Side-chain replacements in a nanobody designed against phosphoribosyl-AMP cyclohydrolase

The target is a bacterial phosphoribosyl-AMP cyclohydrolase: MIKKTLLLSTLVLTMAGCATSAQGEDSTSTTNETQKETPVITLSDVEEAQQEWAENIIAIGEASLESDEKAEEKALETLENLYAYDDGQVLFKPTKAAEVPFRGTKDEALSYFVGGDIAEDGGFALEPWTDIRFDNHDTILNGDTAISSGVYYFTSGGTNEEVKVEYTFGYIMDEDGDLKIQLHHSSVPFG

The starting nanobody, numbered sequentially along its chain, is: QVQLQESGGGLVQAGGSLRLSCTTSGFTLKSSVMSWFRQAPGEEREFVGAIRVGLDTTDYADSVEGRFTISRDNAKNTFYLQMNSLKTEDTAVYYCARLLGWSMDIVDPENYYVWGQGTQVTVSS

The two are predicted to dock like this:
Amino acid sequence: MIKKTLLLSTLVLTMAGCATSAQGEDSTSTTNETQKETPVITLSDVEEAQQEWAENIIAIGEASLESDEKAEEKALETLENLYAYDDGQVLFKPTKAAEVPFRGTKDEALSYFVGGDIAEDGGFALEPWTDIRFDNHDTILNGDTAISSGVYYFTSGGTNEEVKVEYTFGYIMDEDGDLKIQLHHSSVPFG
Amino acid sequence: QVQLQESGGGLVQAGGSLRLSCTTSGFTLKSSVMSWFRQAPGEEREFVGAIRVGLDTTDYADSVEGRFTISRDNAKNTFYLQMNSLKTEDTAVYYCARLLGWSMDIVDPENYYVWGQGTQVTVSS
Repeated sequence: MIKKTLLLSTLVLTMAGCATSAQGEDSTSTTNETQKETPVITLSDVEEAQQEWAENIIAIGEASLESDEKAEEKALETLENLYAYDDGQVLFKPTKAAEVPFRGTKDEALSYFVGGDIAEDGGFALEPWTDIRFDNHDTILNGDTAISSGVYYFTSGGTNEEVKVEYTFGYIMDEDGDLKIQLHHSSVPFG
Repeated sequence: QVQLQESGGGLVQAGGSLRLSCTTSGFTLKSSVMSWFRQAPGEEREFVGAIRVGLDTTDYADSVEGRFTISRDNAKNTFYLQMNSLKTEDTAVYYCARLLGWSMDIVDPENYYVWGQGTQVTVSS
């Protein structure tokens, strides 16, 4: 979970070079408790979210070598902490979901990650993956939301081969400063 | 810890039958693809058959279709390979394996990371 500490801010004059002309600038300190905090996602926040997601996917695979129950626990934790399923709607289209392509509930996403009641699911995270690296193409930052597209490369723990996959992630920053995934579309390159 | 253990191998006359068991621990069978492979001396591991537990469907190699049957007992966490009409060409070490993850190619042993230790089947003429 990526957290961003929000600083209390005062209204900042945004015009560079403007002379402040506050006569009698006993500007009442506005340390009022009702000032709204406005979270702002930076590119660094997105990159940290990507790294955290990668670490959690790898950890699910590691847990599965101990037991299915541990893999399921870690996958559920990943979905609860990194995706916005408990906070609102999530648009998730994973790469190898064909019969039930859209995983709009936490349980449907859990089934994709570790297998479950959706029969086509072999457990994406149960490969297991030993490395996941991102190569970002572009990121759109808009206040407390962000959309990022690029390529991530998954290294299989069995074959040691890399798999090239294309992603789009959409994020929203919650009240605690944590990025949550609202959009996840993933596909293999056309061929 | 996830473990698979084969049993039930042995010596049998051609035309005979054997039933192999694969006992599993550390996981449930709910959405697994469970497979049998075999390996004769000097050869690569060869796909024998698989069951897709979630779909309750089976697939078999052409060389064993109609003679071998895979079944399961979820309450015992056990898979079975019933081998009938055995031939000397069926002589091999038989392995059970669990397919997990992203791969959908059930016949390629390189896609399997969880294997049993194997049980020997010898078919004499």

All structures and binding effects described here are predicted by computation rather than measured in a laboratory.

The F27->N/W102->Y variant's affinity for the target is estimated to be lower than that of its parent, the starting design. In the parent, binder F27 rests against target D68, while W102 in CDR3 sits among target T95, K96, F124, W129, V163 and V165. Both replacements are more polar and may weaken this packing, but the variant has no reliable pose, and their effects cannot be separated.

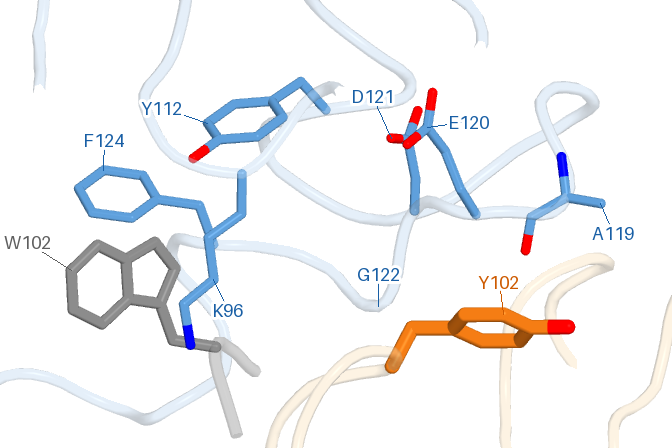
W102->Y is overlaid on the parent's pose near target K96, Y112 and F124, with the old side chain gray, the new one orange and target residues blue. The close-ups each come from a single predicted structure, whose polar contacts are dashed; some don't hold up in repeat predictions, and the text doesn't count them.

Following S103->Y/Y113->L, the complex shows impaired predicted binding. In the parent's CDR3, S103 only grazes target K96 and E127, whereas Y113 hydrogen-bonds to target E127 and S156 and lies against P128. The variant cannot be placed with confidence, so the cause remains open.

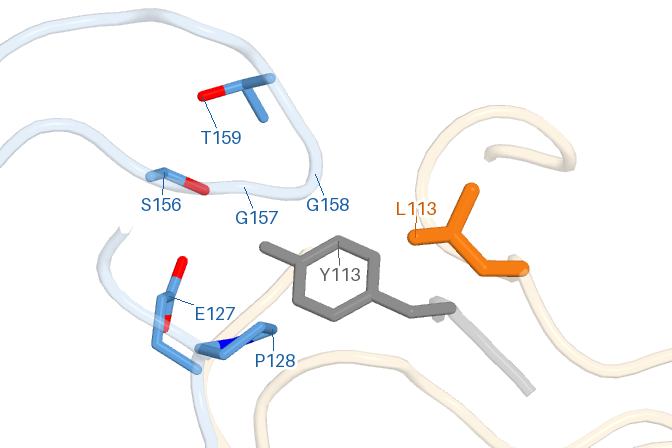
Y113->L is shown beside target E127, P128 and S156.

Introduced into the parent, G101->P/S103->A produces a computed loss in binding. Binder G101 in CDR3 normally makes a backbone hydrogen bond with target G122. Proline lacks an amide hydrogen and restricts the backbone, which may disturb this arrangement, although there is no dependable pose and the alanine could also contribute.

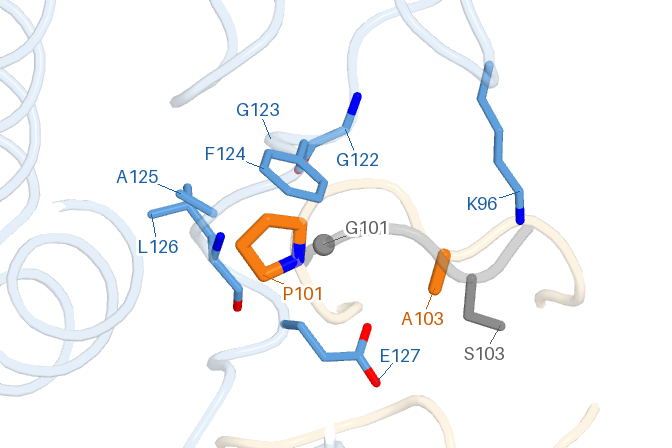
G101->P/S103->A is overlaid on the parent's pose near target K96, G122 and E127.

The L100->G variant's predicted affinity is higher than the parent's. Leucine at this CDR3 position packs against target L126, which glycine hardly reaches. However, binder G101 gains a backbone hydrogen bond with target L126, binder V2 gains one with target L65, and binder W102 now presses against target E127. A smaller, more flexible residue may let the loop settle better, outweighing lost contacts with target Y112 and G158. This variant becomes the parent.

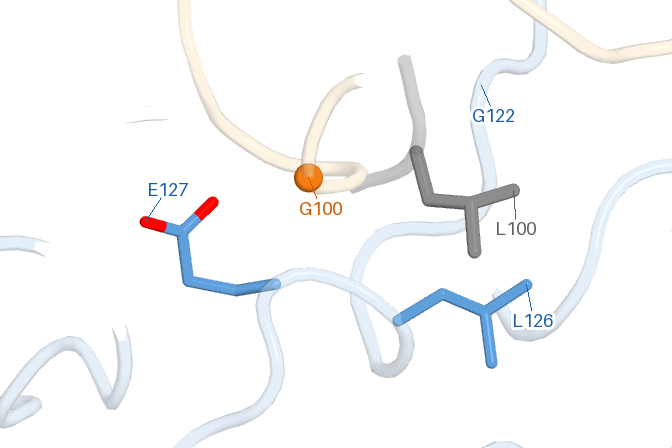
L100->G is shown beside target G122, L126 and E127.

According to the model, Y113->F likely diminishes binding. Without its hydroxyl, the binder's ring trades packing against target L65 and P128 for E127 and G158. Elsewhere, binder V2, G26 and F27 lose contacts with target L65 and D68, suggesting that a small change here alters how the framework and CDR1 sit.

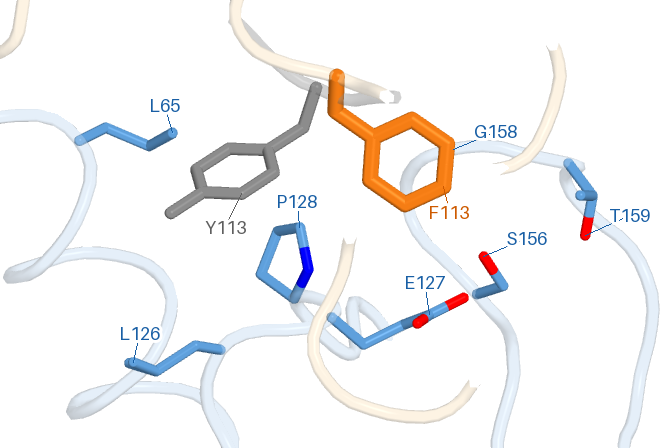
Y113->F is shown with target L65, E127, P128 and G158.

The E110->R variant's affinity is estimated to exceed the parent's. Glutamate at this CDR3 position only skims target G158 and T159, while arginine forms a salt bridge with target E161. A long, positive side chain plausibly suits this acidic spot. Binder V2 also gains a backbone hydrogen bond with target E66, and binder W102 reaches target V188. The replacement is carried forward.

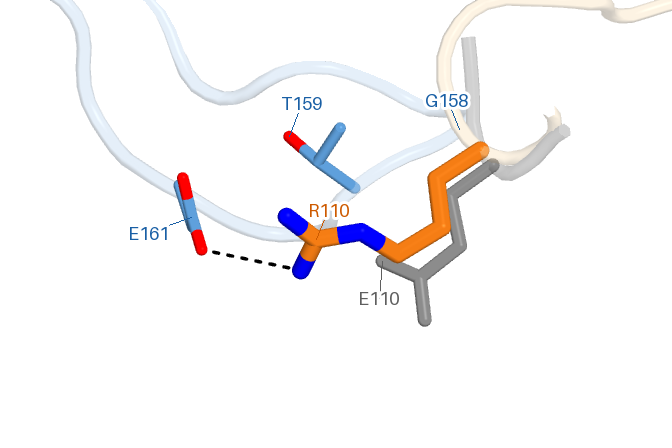
E110->R is shown near target G158, T159 and E161.

Following R110->T, the modelled complex shows impaired binding. Threonine is short and uncharged, so the salt bridge with target E161 gives way to glancing contact with G158 and T159. This supports the inference that the charge pair accounts for arginine's advantage.

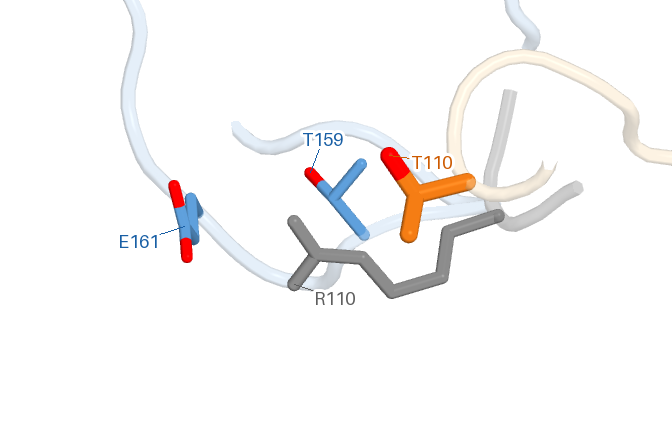
R110->T is shown near target T159 and E161.

Introduced into the parent, S31->N produces essentially no net change in predicted binding. Serine in CDR1 touches target G115 and hydrogen-bonds to the backbone of G116. Asparagine bonds to the target backbone at G116, I118 and D121, while binder W102 loses touch with target V188. Extra hydrogen bonds may do little more than repay the cost of displacing water. The parent keeps serine.

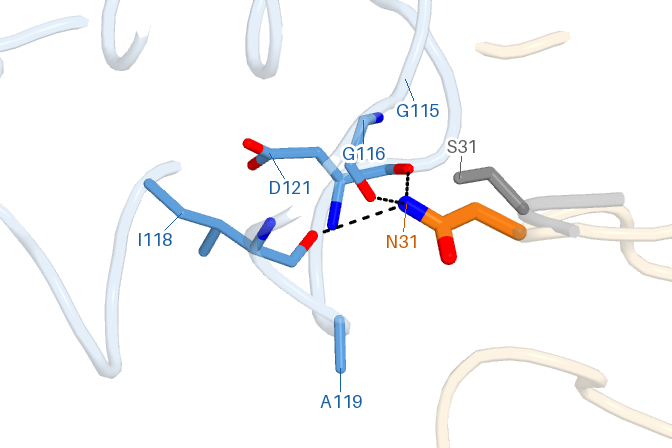
S31->N is shown beside target G116, I118 and D121.

The Y113->W variant's computed affinity appears far lower than the parent's. The larger ring keeps contact with target P128 but leaves L65 to lie along G157, G158 and T159. Binder V2 and S31 lose their hydrogen bonds to target E66 and G116, respectively, so accommodating tryptophan may strain other parts of the interface.

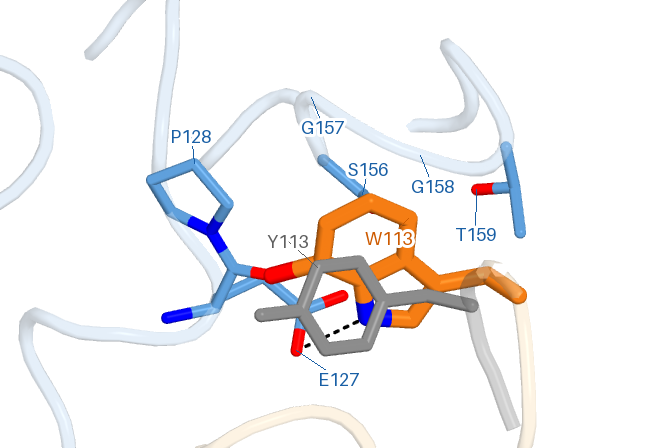
Y113->W is shown near target P128, G157 and T159, with the parent overlaid on the new pose.

The model indicates that S31->Y/R98->I likely diminishes binding. Tyrosine lies against target G115 and G116 but gives up serine's hydrogen bond, and isoleucine in CDR3 cannot keep arginine's salt bridge with target D68. Either loss could matter, and a new hydrogen bond from binder T28 to target D68 apparently does not compensate.

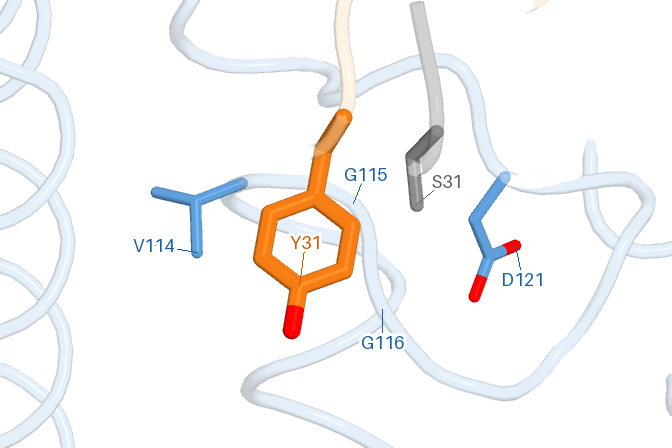
S31->Y is shown beside target G115, G116 and D121.

The S103->P variant's affinity is estimated to be lower than the parent's. Serine scarcely contacts target K96, whereas the proline backbone accepts a hydrogen bond from it. Yet binder W102 loses its own bond to that lysine, and binder S31 loses its bond to target G116. The rigid ring may unsettle the loop around it.

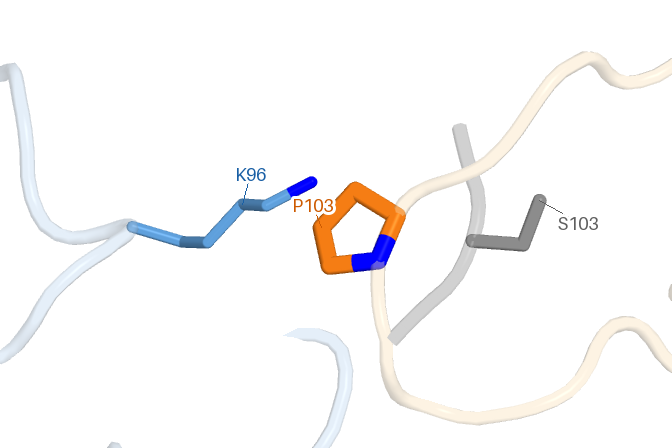
S103->P is shown beside target K96.

Following L55->V/G101->R, the complex shows severely impaired predicted binding. In the parent, L55 in CDR2 touches target A119, and binder G101 pairs with the backbone of target L126. Arginine may be too bulky for such a close approach, but no trustworthy pose emerges, and the shorter valine may share responsibility.

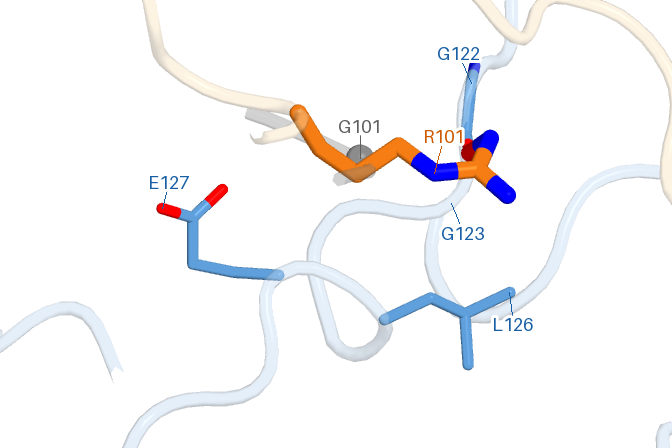
G101->R is shown near target G122, G123, L126 and E127.

Introduced into the parent, Y113->E produces a large loss in computed binding. Glutamate still touches target P128 but no longer L65, and the salt bridge between binder R98 and target D68 disappears. A negative charge is probably unwelcome so near target E127.

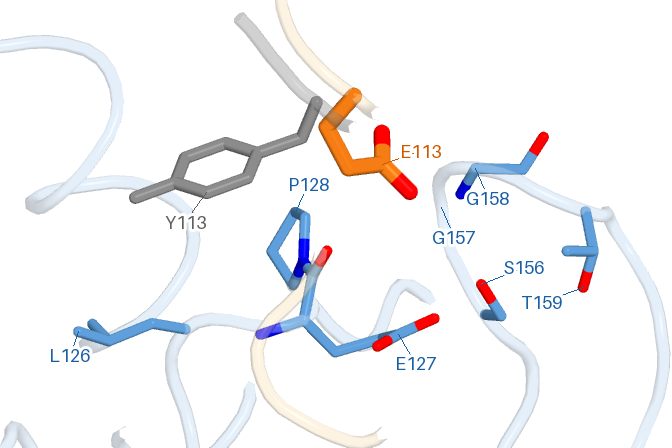
Y113->E is shown beside target E127, P128 and G158.

The S32->Y/M104->D variant's modelled affinity appears higher than the parent's. Binder S32 in CDR1 has no lasting target contact, whereas tyrosine hydrogen-bonds to the backbone of target V114 and packs against G122 and L126. In CDR3, aspartate turns methionine's faint contact with target K96 into a salt bridge. Binder K30 also gains salt bridges with target D68 and E72, while binder R98 loses its own. Both replacements look chemically useful, though neither is tested alone, and both pass into the parent.

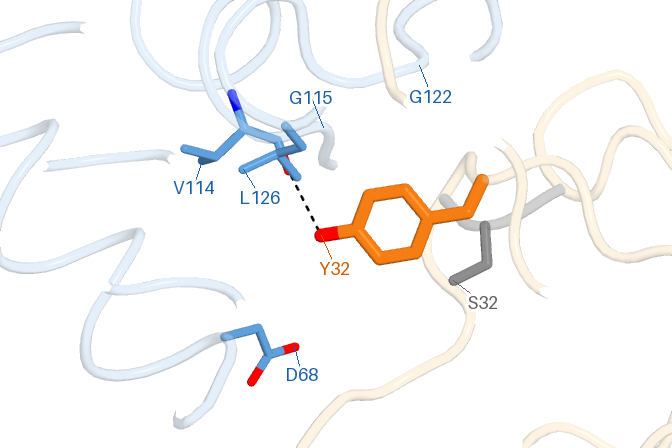
S32->Y is shown with target V114, G122 and L126.

From what the model says, W102->F/Y113->V likely enhances binding. Phenylalanine no longer reaches target V163, V165 and V188, but retains the packing against T95, K96, F124, E127 and W129, along with the backbone hydrogen bonds. Valine keeps contact with target P128 while releasing G157 and G158, and binder S103 gains a hydrogen bond to target E127. Reduced packing does not readily explain a gain, and the credit cannot be divided. The pair is carried forward.

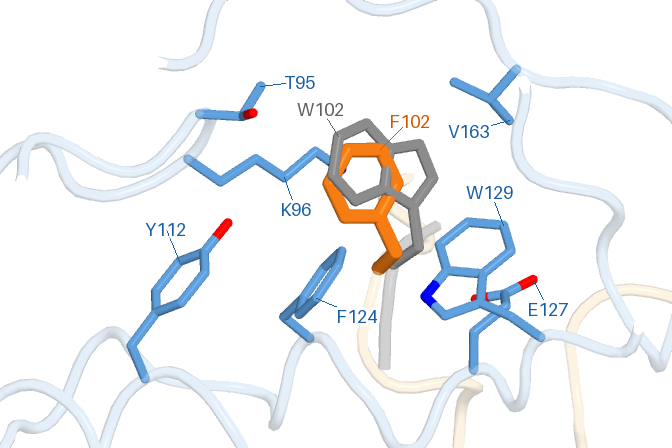
W102->F is shown among target T95, K96, F124 and W129.

The S31->T/D104->G variant's affinity is estimated to fall below the parent's. Threonine preserves serine's hydrogen bonds to the backbone of target G116 and D121, but glycine forfeits the salt bridge with target K96. That loss is the likelier cause, although the replacements are only tested together.

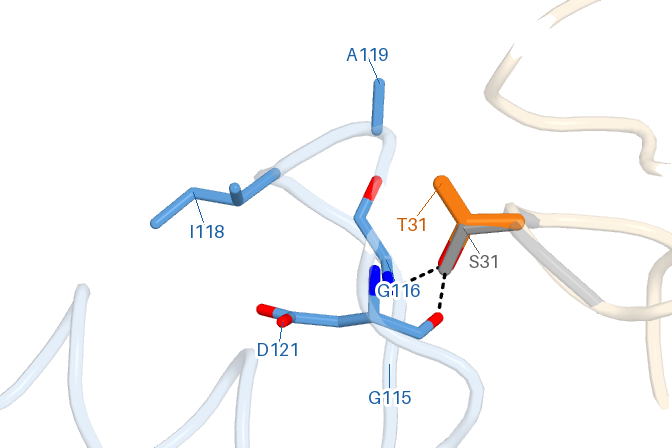
S31->T is shown beside target G116, A119 and D121.

Following F27->Q/G101->N, predicted binding is greatly impaired. Glutamine loses the ring's packing against target D68, and asparagine exchanges glycine's backbone bond with target L126 for bonds to G123, F124 and E127. The whole binder shifts, and its V2 and G26 lose backbone bonds to target L65 and D68. The new local bonds seem to come at the expense of the wider fit.

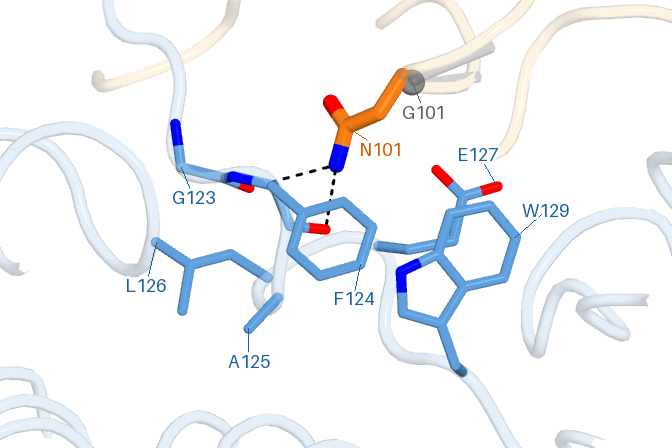
G101->N is shown near target G123, F124 and E127, with the parent overlaid on the new pose.

Introduced into the parent, F102->Y leaves computed binding about the same. Tyrosine still sits against target K96, F124 and W129, and adds V163 while losing packing against T95 and E127. Nearby, binder G101 switches its hydrogen bond from target L126 to E127, and binder S103 loses its bond. The changes appear to balance, and the parent keeps phenylalanine.

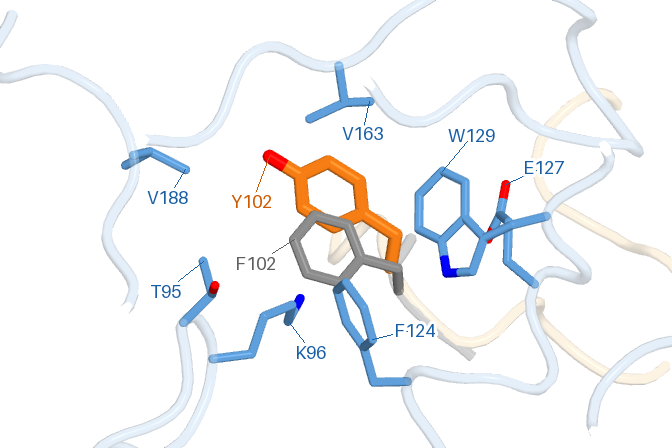
F102->Y is shown among target K96, F124, W129 and V163.

The best design overall carries S32->Y/L100->G/W102->F/M104->D/E110->R/Y113->V. It has a confidently modelled interface and is predicted to bind far better than the start. Its sequence is: QVQLQESGGGLVQAGGSLRLSCTTSGFTLKSYVMSWFRQAPGEEREFVGAIRVGLDTTDYADSVEGRFTISRDNAKNTFYLQMNSLKTEDTAVYYCARLGGFSDDIVDPRNYVVWGQGTQVTVSS

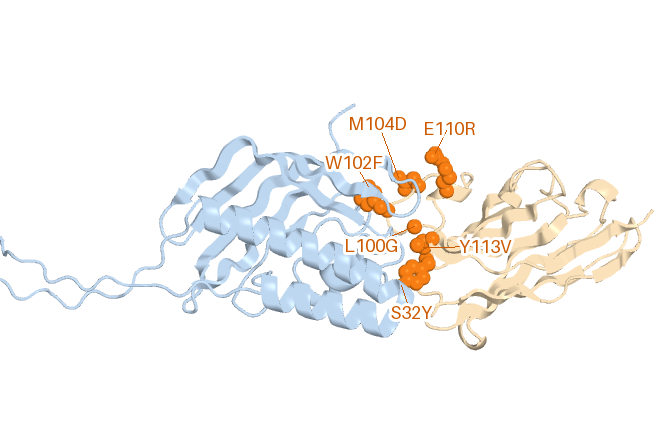
The final complex is shown with the target pale blue, the binder pale orange and side chains that differ from the start as orange spheres.

For this target, the predictions favor a CDR3 with an aromatic ring at binder position 102, set against target K96, F124 and W129. Phenylalanine and tyrosine serve about equally in the best design. Glycines at binder positions 100 and 101 appear to let the backbone approach target L126. Charges are best matched locally, with binder D104 facing target K96, binder R110 facing target E161, and binder K30 facing target D68 and E72.

In CDR1, the predictions favor keeping F27 against target D68, a small hydrogen-bonding residue such as serine or asparagine at 31, and tyrosine at 32. The backbone bonds from the binder's N-terminus and G26 to target L65, E66 and D68 also seem worth preserving. Valine at binder position 113 fits against target P128, though it is tested only alongside binder F102.

The predictions argue most clearly against tryptophan or glutamate at binder position 113, and also against phenylalanine there, proline at 103 and giving up the positive charge at 110. Every variant that replaces binder F27 or G101 is also expected to bind more weakly, although each of those carries a second replacement.